Designing a minibinder against human Siglec-16

The site on the Ig-like C2-type domain of human sialic acid-binding Ig-like lectin 16 (Siglec-16) poses a chemical problem: its strands display nonpolar side chains among polar and charged ones. A binder must cover the former without leaving the latter short of water or hydrogen-bond partners.

Target sequence: PENLRVMVSQANRTVLENLRNGTSLRVLEGQSLRLVCVTHSSPPARLSWTWGEQTVGPSQPSDPGVLQLPRVQMEHEGEFTCHARHPLGSQRVSLSFS

Starting binder, 79 residues: SNNHQRPYPPAPIRPIRNFVQTFTREVAQLYKDGKISKAYTLRALRRGKKNVAEVLRGDPAAPSILGYFEKTIALVEAD

Predicted starting complex, target first:
């Protein structure tokens, strides 16, 4: 299995699930979403999120692997990618919001 | 990122820990507010626990992170 995973939490739907690279999510305007990157690397990978080619953040400076969208808008359509940068290599997982 | 001594354990803090803690708190609050039933709450927590367990398989931090689900499930069951 891949080292890098992404999980989504949709609080008003009480859903917490693993998303595969390339997953397309249907998002509703006004919905609260949280995403987290999960790695098993040692030493820990440096995590970041991009929307298209733009670095997005900070969700929390102390928690760069978490992306929080407290109120989803139609403008949030597109590709969100978690990047895991590690001295021994880099990985990424992308999601498509629609 | 410095490894000065061997063996050196992995970092103990994981972003998924707070993520899970927040999720379980929010689900429990919906239950306490009467917005979701006991049965639905337990189903959501158990499904979330299974999904997190799969992601964290083999991870030394898994038992403590899954503990947030276990504690919340126990509180809801006892209610």
């Amino acid at each position: 299995p891949e080292n890098l995973r992404v999980m989504v939490s949709q609080a008003n739907r009480t859903v917490l699930e693993n998303l595969r690279n390339g997953t397309s999510l249907r998002v509703l305007e006004g919905q609260s979403l949280r995403l987290v990157c999960v790695t098993h690397s040692s030493p820990p990978a440096r995590l970041s999120w991009t929307w298209g080619e733009q670095t997005v953040g900070p969700s929390q400076p102390s928690d760069p692997g978490v992306l929080q969208l407290p109120r989803v808008q139609m403008e949030h359509e597109g590709e969100f990618t978690c990047h895991a940068r590690h001295p021994l290599g880099s990985q990424r997982v992308s999601l498509s919001f629609s | 990122s410095n490894n000065h001594q061997r063996p050196y354990p992995p970092a103990p803090i994981r972003p998924i820990r707070n993520f899970v803690q927040t999720f379980t708190r929010e689900v429990a609050q919906l239950y306490k507010d009467g917005k979701i039933s006991k049965a639905y709450t337990l189903r959501a927590l158990r499904r979330g626990k299974k999904n997190v367990a799969e992601v964290l398989r083999g991870d030394p931090a898994a038992p403590s992170i899954l503990g947030y689900f276990e504690k919340t499930i126990a509180l809801v069951e006892a209610d």

All structures and outcomes here are computed, and none comes from an experiment. Each variant is made from the best design so far, called the parent, and compared with it. Substitutions are always in the binder.

1. Q: What does L56H do in helix 2, where leucine grazes target Val38 and His40? A: Predicted binding is much weaker, and no reliable complex emerges. Leucine may support the binder's own core, which polar histidine would disturb.

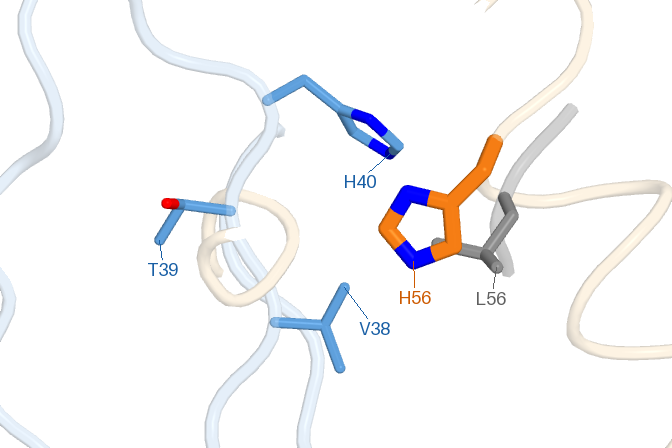
L56H, overlaid on the parent's pose, near target Val38, Thr39 and His40, with the old side chain gray, the new one orange and target residues blue. Throughout, dashed lines are the polar contacts of just the one model drawn; a bond that most other predictions lack is treated as absent in the text.

2. Q: Phe23 in helix 1 rests against target Thr14, Val15 and Leu16. How does F23M fare? A: It is expected to reduce affinity sharply. The binder's placement becomes uncertain, perhaps because flexible methionine cannot replace a broad, rigid ring.

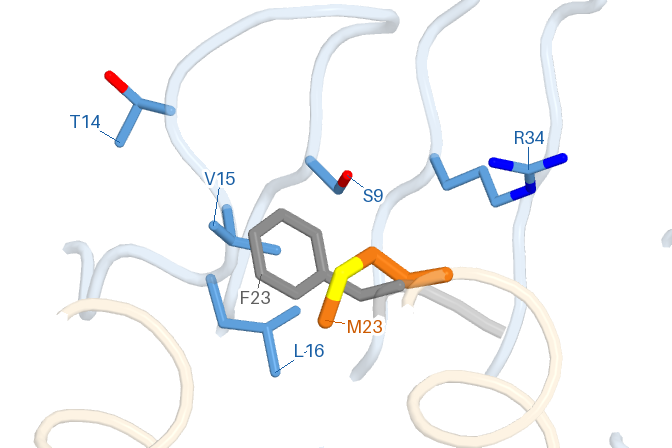
F23M with target Thr14, Val15 and Leu16.

3. Q: Phe19 in helix 1 spans target Met7, Val8, Ser9, Leu16, Arg34, Leu35 and Val36. What follows from F19L? A: Predicted affinity is higher, and this variant becomes the parent. Leucine retains target Ser9, Leu16, Arg34 and Val36, while binder Pro15 gains target Asp63 and Val66. A smaller side chain may let the helix settle better.

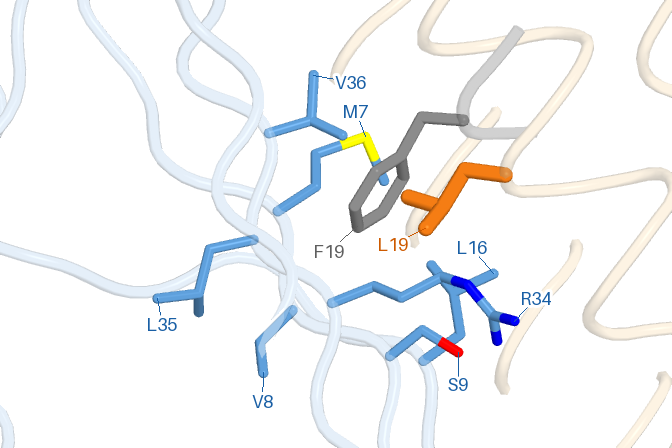
F19L among target Met7, Ser9, Leu16, Arg34 and Val36.

4. Q: Binder Pro15 touches target Val36, Asp63 and Val66, and Val55 in helix 2 touches target Met7 and Asn18. What about P15A with V55L? A: The pair is computed to be favorable and is carried forward. Ala15 keeps only target Val36, while Leu55 meets target Arg5 and Met7, its backbone hydrogen-bonding to Arg5. Better helix geometry or longer nonpolar reach could contribute, but neither substitution is tested alone.

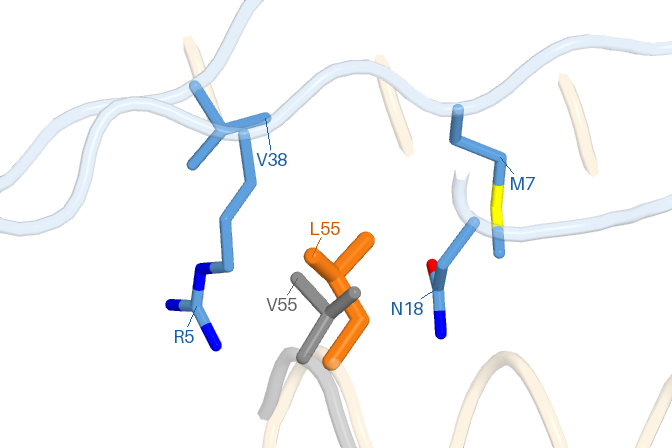
V55L with target Arg5, Met7, Asn18 and Val38.

5. Q: Asn51 in helix 2 hydrogen-bonds to the backbone of target Leu16 and, through its own backbone, to target Asn18. What does N51R change? A: Predicted affinity is about the same, so the parent stays. Arginine trades the Leu16 bond for a salt bridge with target Glu17, apparently an even exchange.

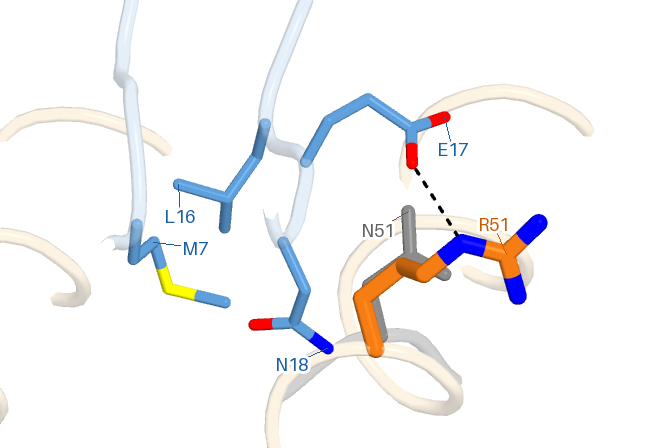
N51R beside target Leu16, Glu17 and Asn18.

6. Q: How does A15M fare in helix 1, where alanine touches target Val36? A: It is predicted to be severely damaging. Methionine also reaches target Asp63 and Val66, but binder Glu26 loses its salt bridge to target Arg34. The added bulk may displace the helix.

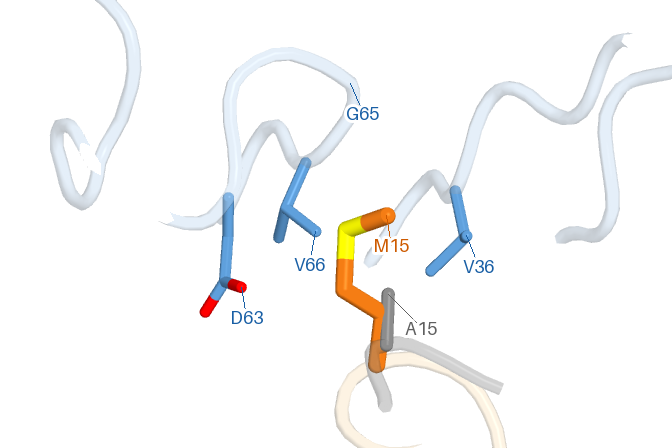
A15M with target Val36, Asp63 and Val66.

7. Q: Binder Leu19 now sits among target Met7, Ser9, Leu16, Arg34 and Val36. What happens with L19Y? A: Predicted affinity is far lower, with no dependable binding arrangement. Since leucine also outperforms phenylalanine, a ring probably fits less well here, and burying a hydroxyl may add a penalty.

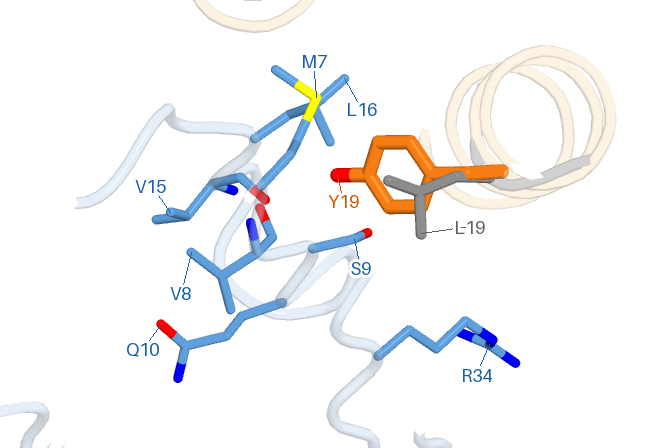
L19Y, overlaid on the parent's pose, with target Met7, Ser9, Leu16 and Arg34.

8. Q: Ala11, early in helix 1, lightly brushes target Asp63. What does A11K bring? A: Predicted binding is weaker. Lysine finds no lasting partner, and binder Arg14 loses its salt bridge to Asp63. The long, charged side chain may unsettle this end of the helix.

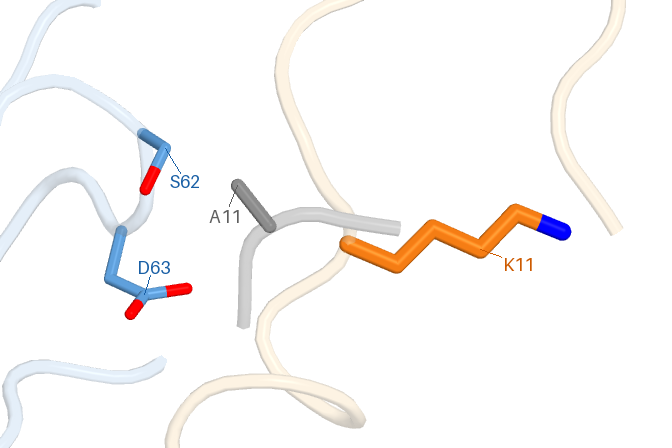
A11K near target Ser62 and Asp63.

9. Q: In helix 2, Val52 contacts target Met7 and Leu16, and Leu55 contacts target Arg5 and Met7. What do V52W and L55M do together? A: They are computed to be highly unfavorable, leaving no trustworthy model of the complex. Crowding by tryptophan is plausible, though the two effects cannot be separated.

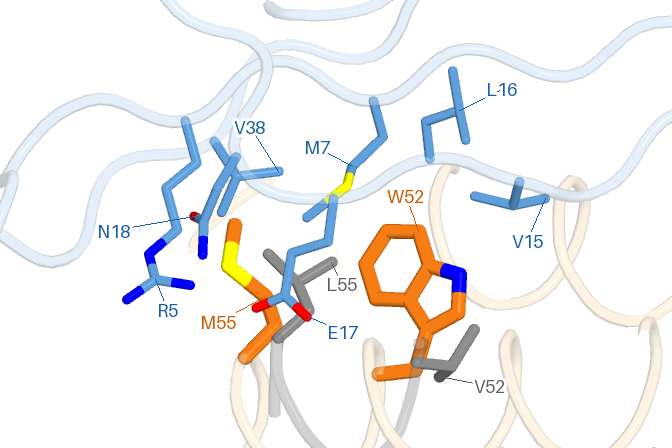
V52W and L55M with target Arg5, Met7 and Leu16.

10. Q: What comes of N51Q, which lengthens the amide side chain bonded to the backbone of target Leu16? A: It is expected to reduce affinity. Glutamine bonds to the backbone of target Asn18 instead and touches Glu17. It seems to give up the original bond without arginine's compensating charge.

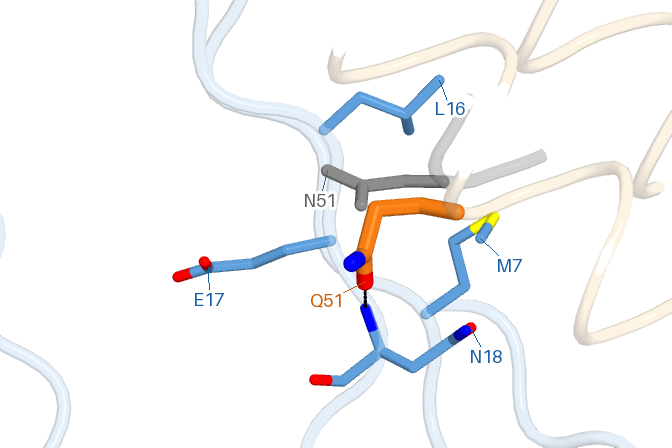
N51Q beside target Leu16, Glu17 and Asn18.

11. Q: Pro12 in helix 1 skims target Val38 and Thr39. How does P12Q fare? A: It is expected to enhance affinity and joins the parent. Glutamine lies against target Val38 and Leu47 and hydrogen-bonds to the Thr39 backbone. Binder Gln5 and Tyr8 also gain contacts, suggesting that the new bond helps anchor the neighboring loop.

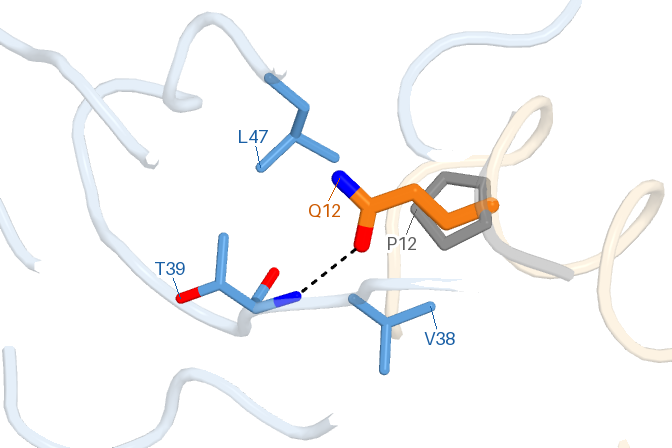
P12Q with target Val38, Thr39 and Leu47.

12. Q: Binder Gln12 and Asn51 bond to the target backbone at Thr39 and Leu16, respectively. What about Q12I with N51R? A: Predicted binding is far weaker. Both bonds disappear; Ile12 keeps only target Val38, and Arg51 pairs with target Glu17. Because N51R is neutral in an earlier parent, Q12I is the likelier cause, though it is not isolated.

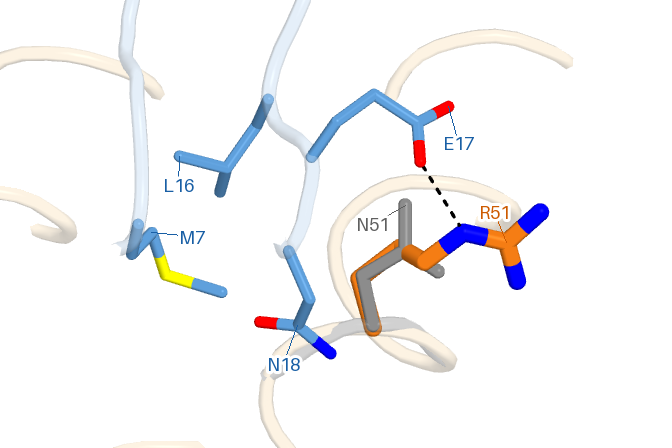
N51R, from the paired substitution, near target Leu16, Glu17 and Asn18.

13. Q: Tyr40 in helix 2 leans on target Thr14 and hydrogen-bonds to it. What does Y40R do? A: Predicted affinity is essentially unchanged, and the parent stays. Arginine only grazes target Asn12, Arg13 and Thr14, so tyrosine's contacts may contribute little.

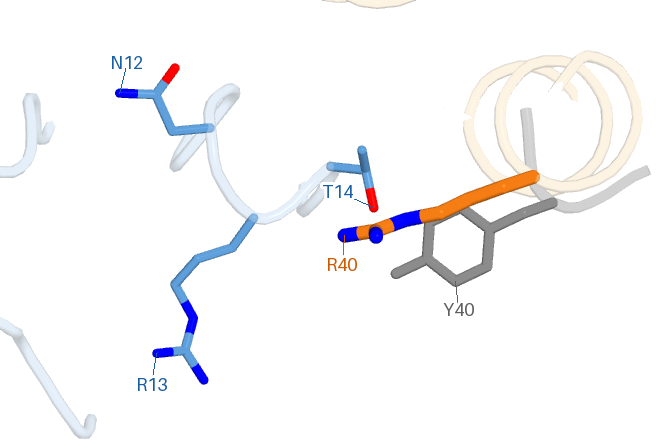
Y40R near target Asn12, Arg13 and Thr14.

14. Q: Asn3, in the binder's opening loop, has no persistent target partner. What follows from N3H? A: It is predicted to be tolerated, without gain, and is not kept. Histidine finds no partner either, which probably explains the indifference.

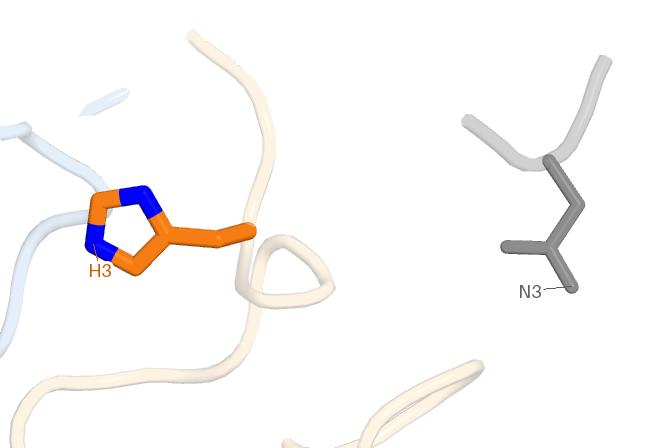
N3H, with the parent overlaid on the new pose and no target residue close enough to draw.

15. Q: How does L55W fare, where leucine lies against target Arg5 and Met7? A: Predicted affinity is lower. Tryptophan adds target Val36 and Val38, but binder Asn51 loses its hold on target Glu17 and Asn18. The large ring may shift helix 2.

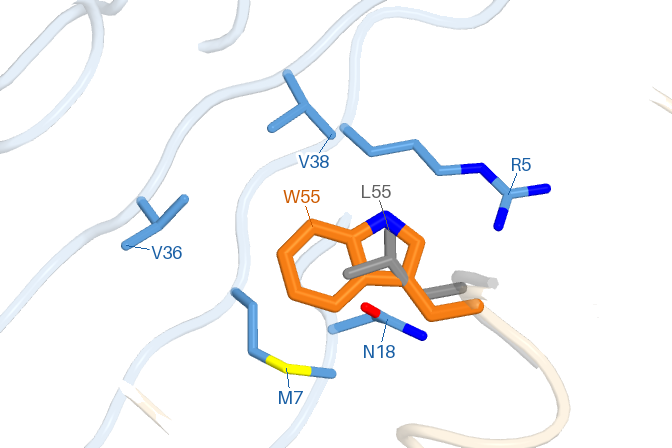
L55W among target Arg5, Met7, Val36 and Val38.

16. Q: What does L55Q do at that same contact with target Arg5 and Met7? A: It is computed to be unfavorable. Glutamine touches target Met7 and Val38 and hydrogen-bonds to Asn18, but leaves Arg5, and binder Val52 and Phe69 lose nonpolar contacts. The new bond seemingly fails to repay the lost packing.

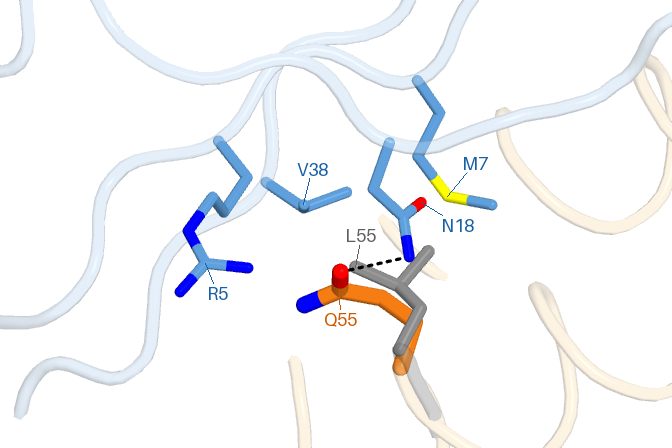
L55Q with target Arg5, Met7, Asn18 and Val38.

17. Q: Arg14 in helix 1 forms a salt bridge with target Asp63 and bonds to the Ser62 backbone. What happens with R14M? A: Predicted binding holds about level, and the parent is retained. Methionine makes no lasting target contact, so arginine's interactions may be worth little in competition with water.

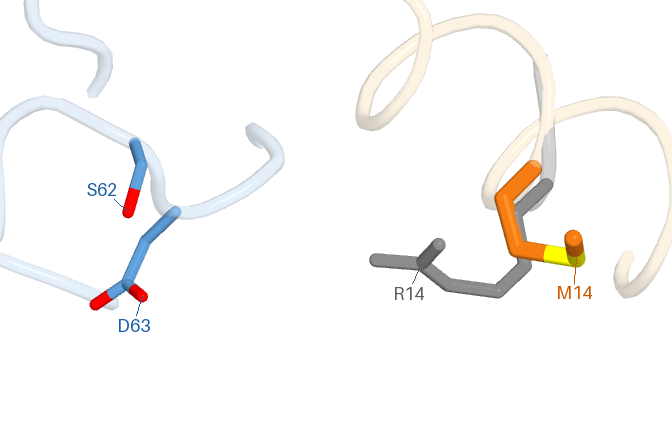
R14M near target Ser62 and Asp63.

18. Q: What does Y40S do, replacing the tyrosine that touches and bonds to target Thr14? A: It is computed to be roughly neutral and is not adopted. Serine does not steadily reach the target, again suggesting that this contact is dispensable.

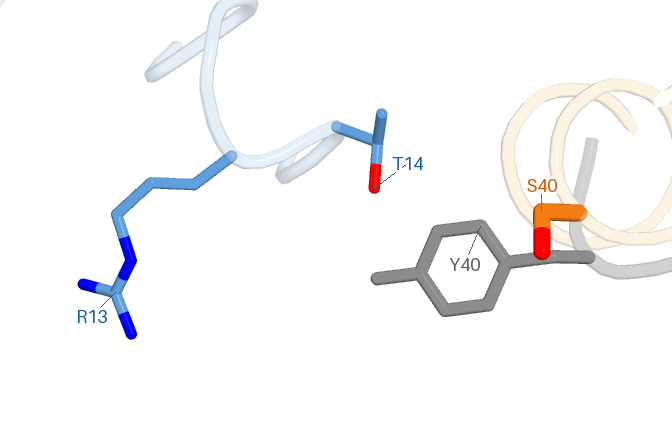
Y40S near target Arg13 and Thr14.

The best design is variant 11, which carries P12Q, P15A, F19L and V55L. Its interface is modelled with confidence, and its predicted binding is far stronger than that of the starting design.

Final sequence: SNNHQRPYPPAQIRAIRNLVQTFTREVAQLYKDGKISKAYTLRALRRGKKNVAELLRGDPAAPSILGYFEKTIALVEAD

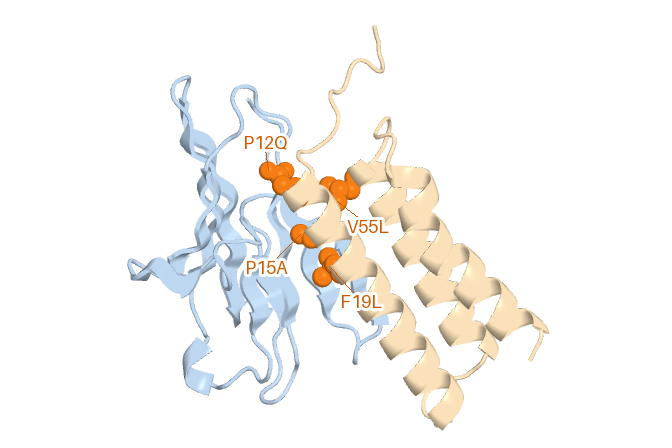
The final complex, with the target pale blue, the binder pale orange and the substituted side chains as orange spheres.

The predictions favor a closely fitted nonpolar patch over target Met7, Leu16 and Val36. On the binder, that means an aromatic ring at 23, leucine rather than a ring at 19, a small residue at 15 and medium-sized aliphatic side chains at 52 and 55, although position 52 is never varied alone. Binder Leu56 is worth keeping despite its slight contact.

Around this patch, they favor amides that reach the target backbone: binder Gln12 to target Thr39, and binder Asn51 to target Leu16, with arginine a comparable option at 51 in the one parent where it is tried alone. Binder positions 3, 14 and 40 appear permissive. The predictions argue against extra bulk at 15, 19 and 55, glutamine at 51 or 55, and lysine at 11. On this surface, touching more target residues does not by itself raise predicted affinity.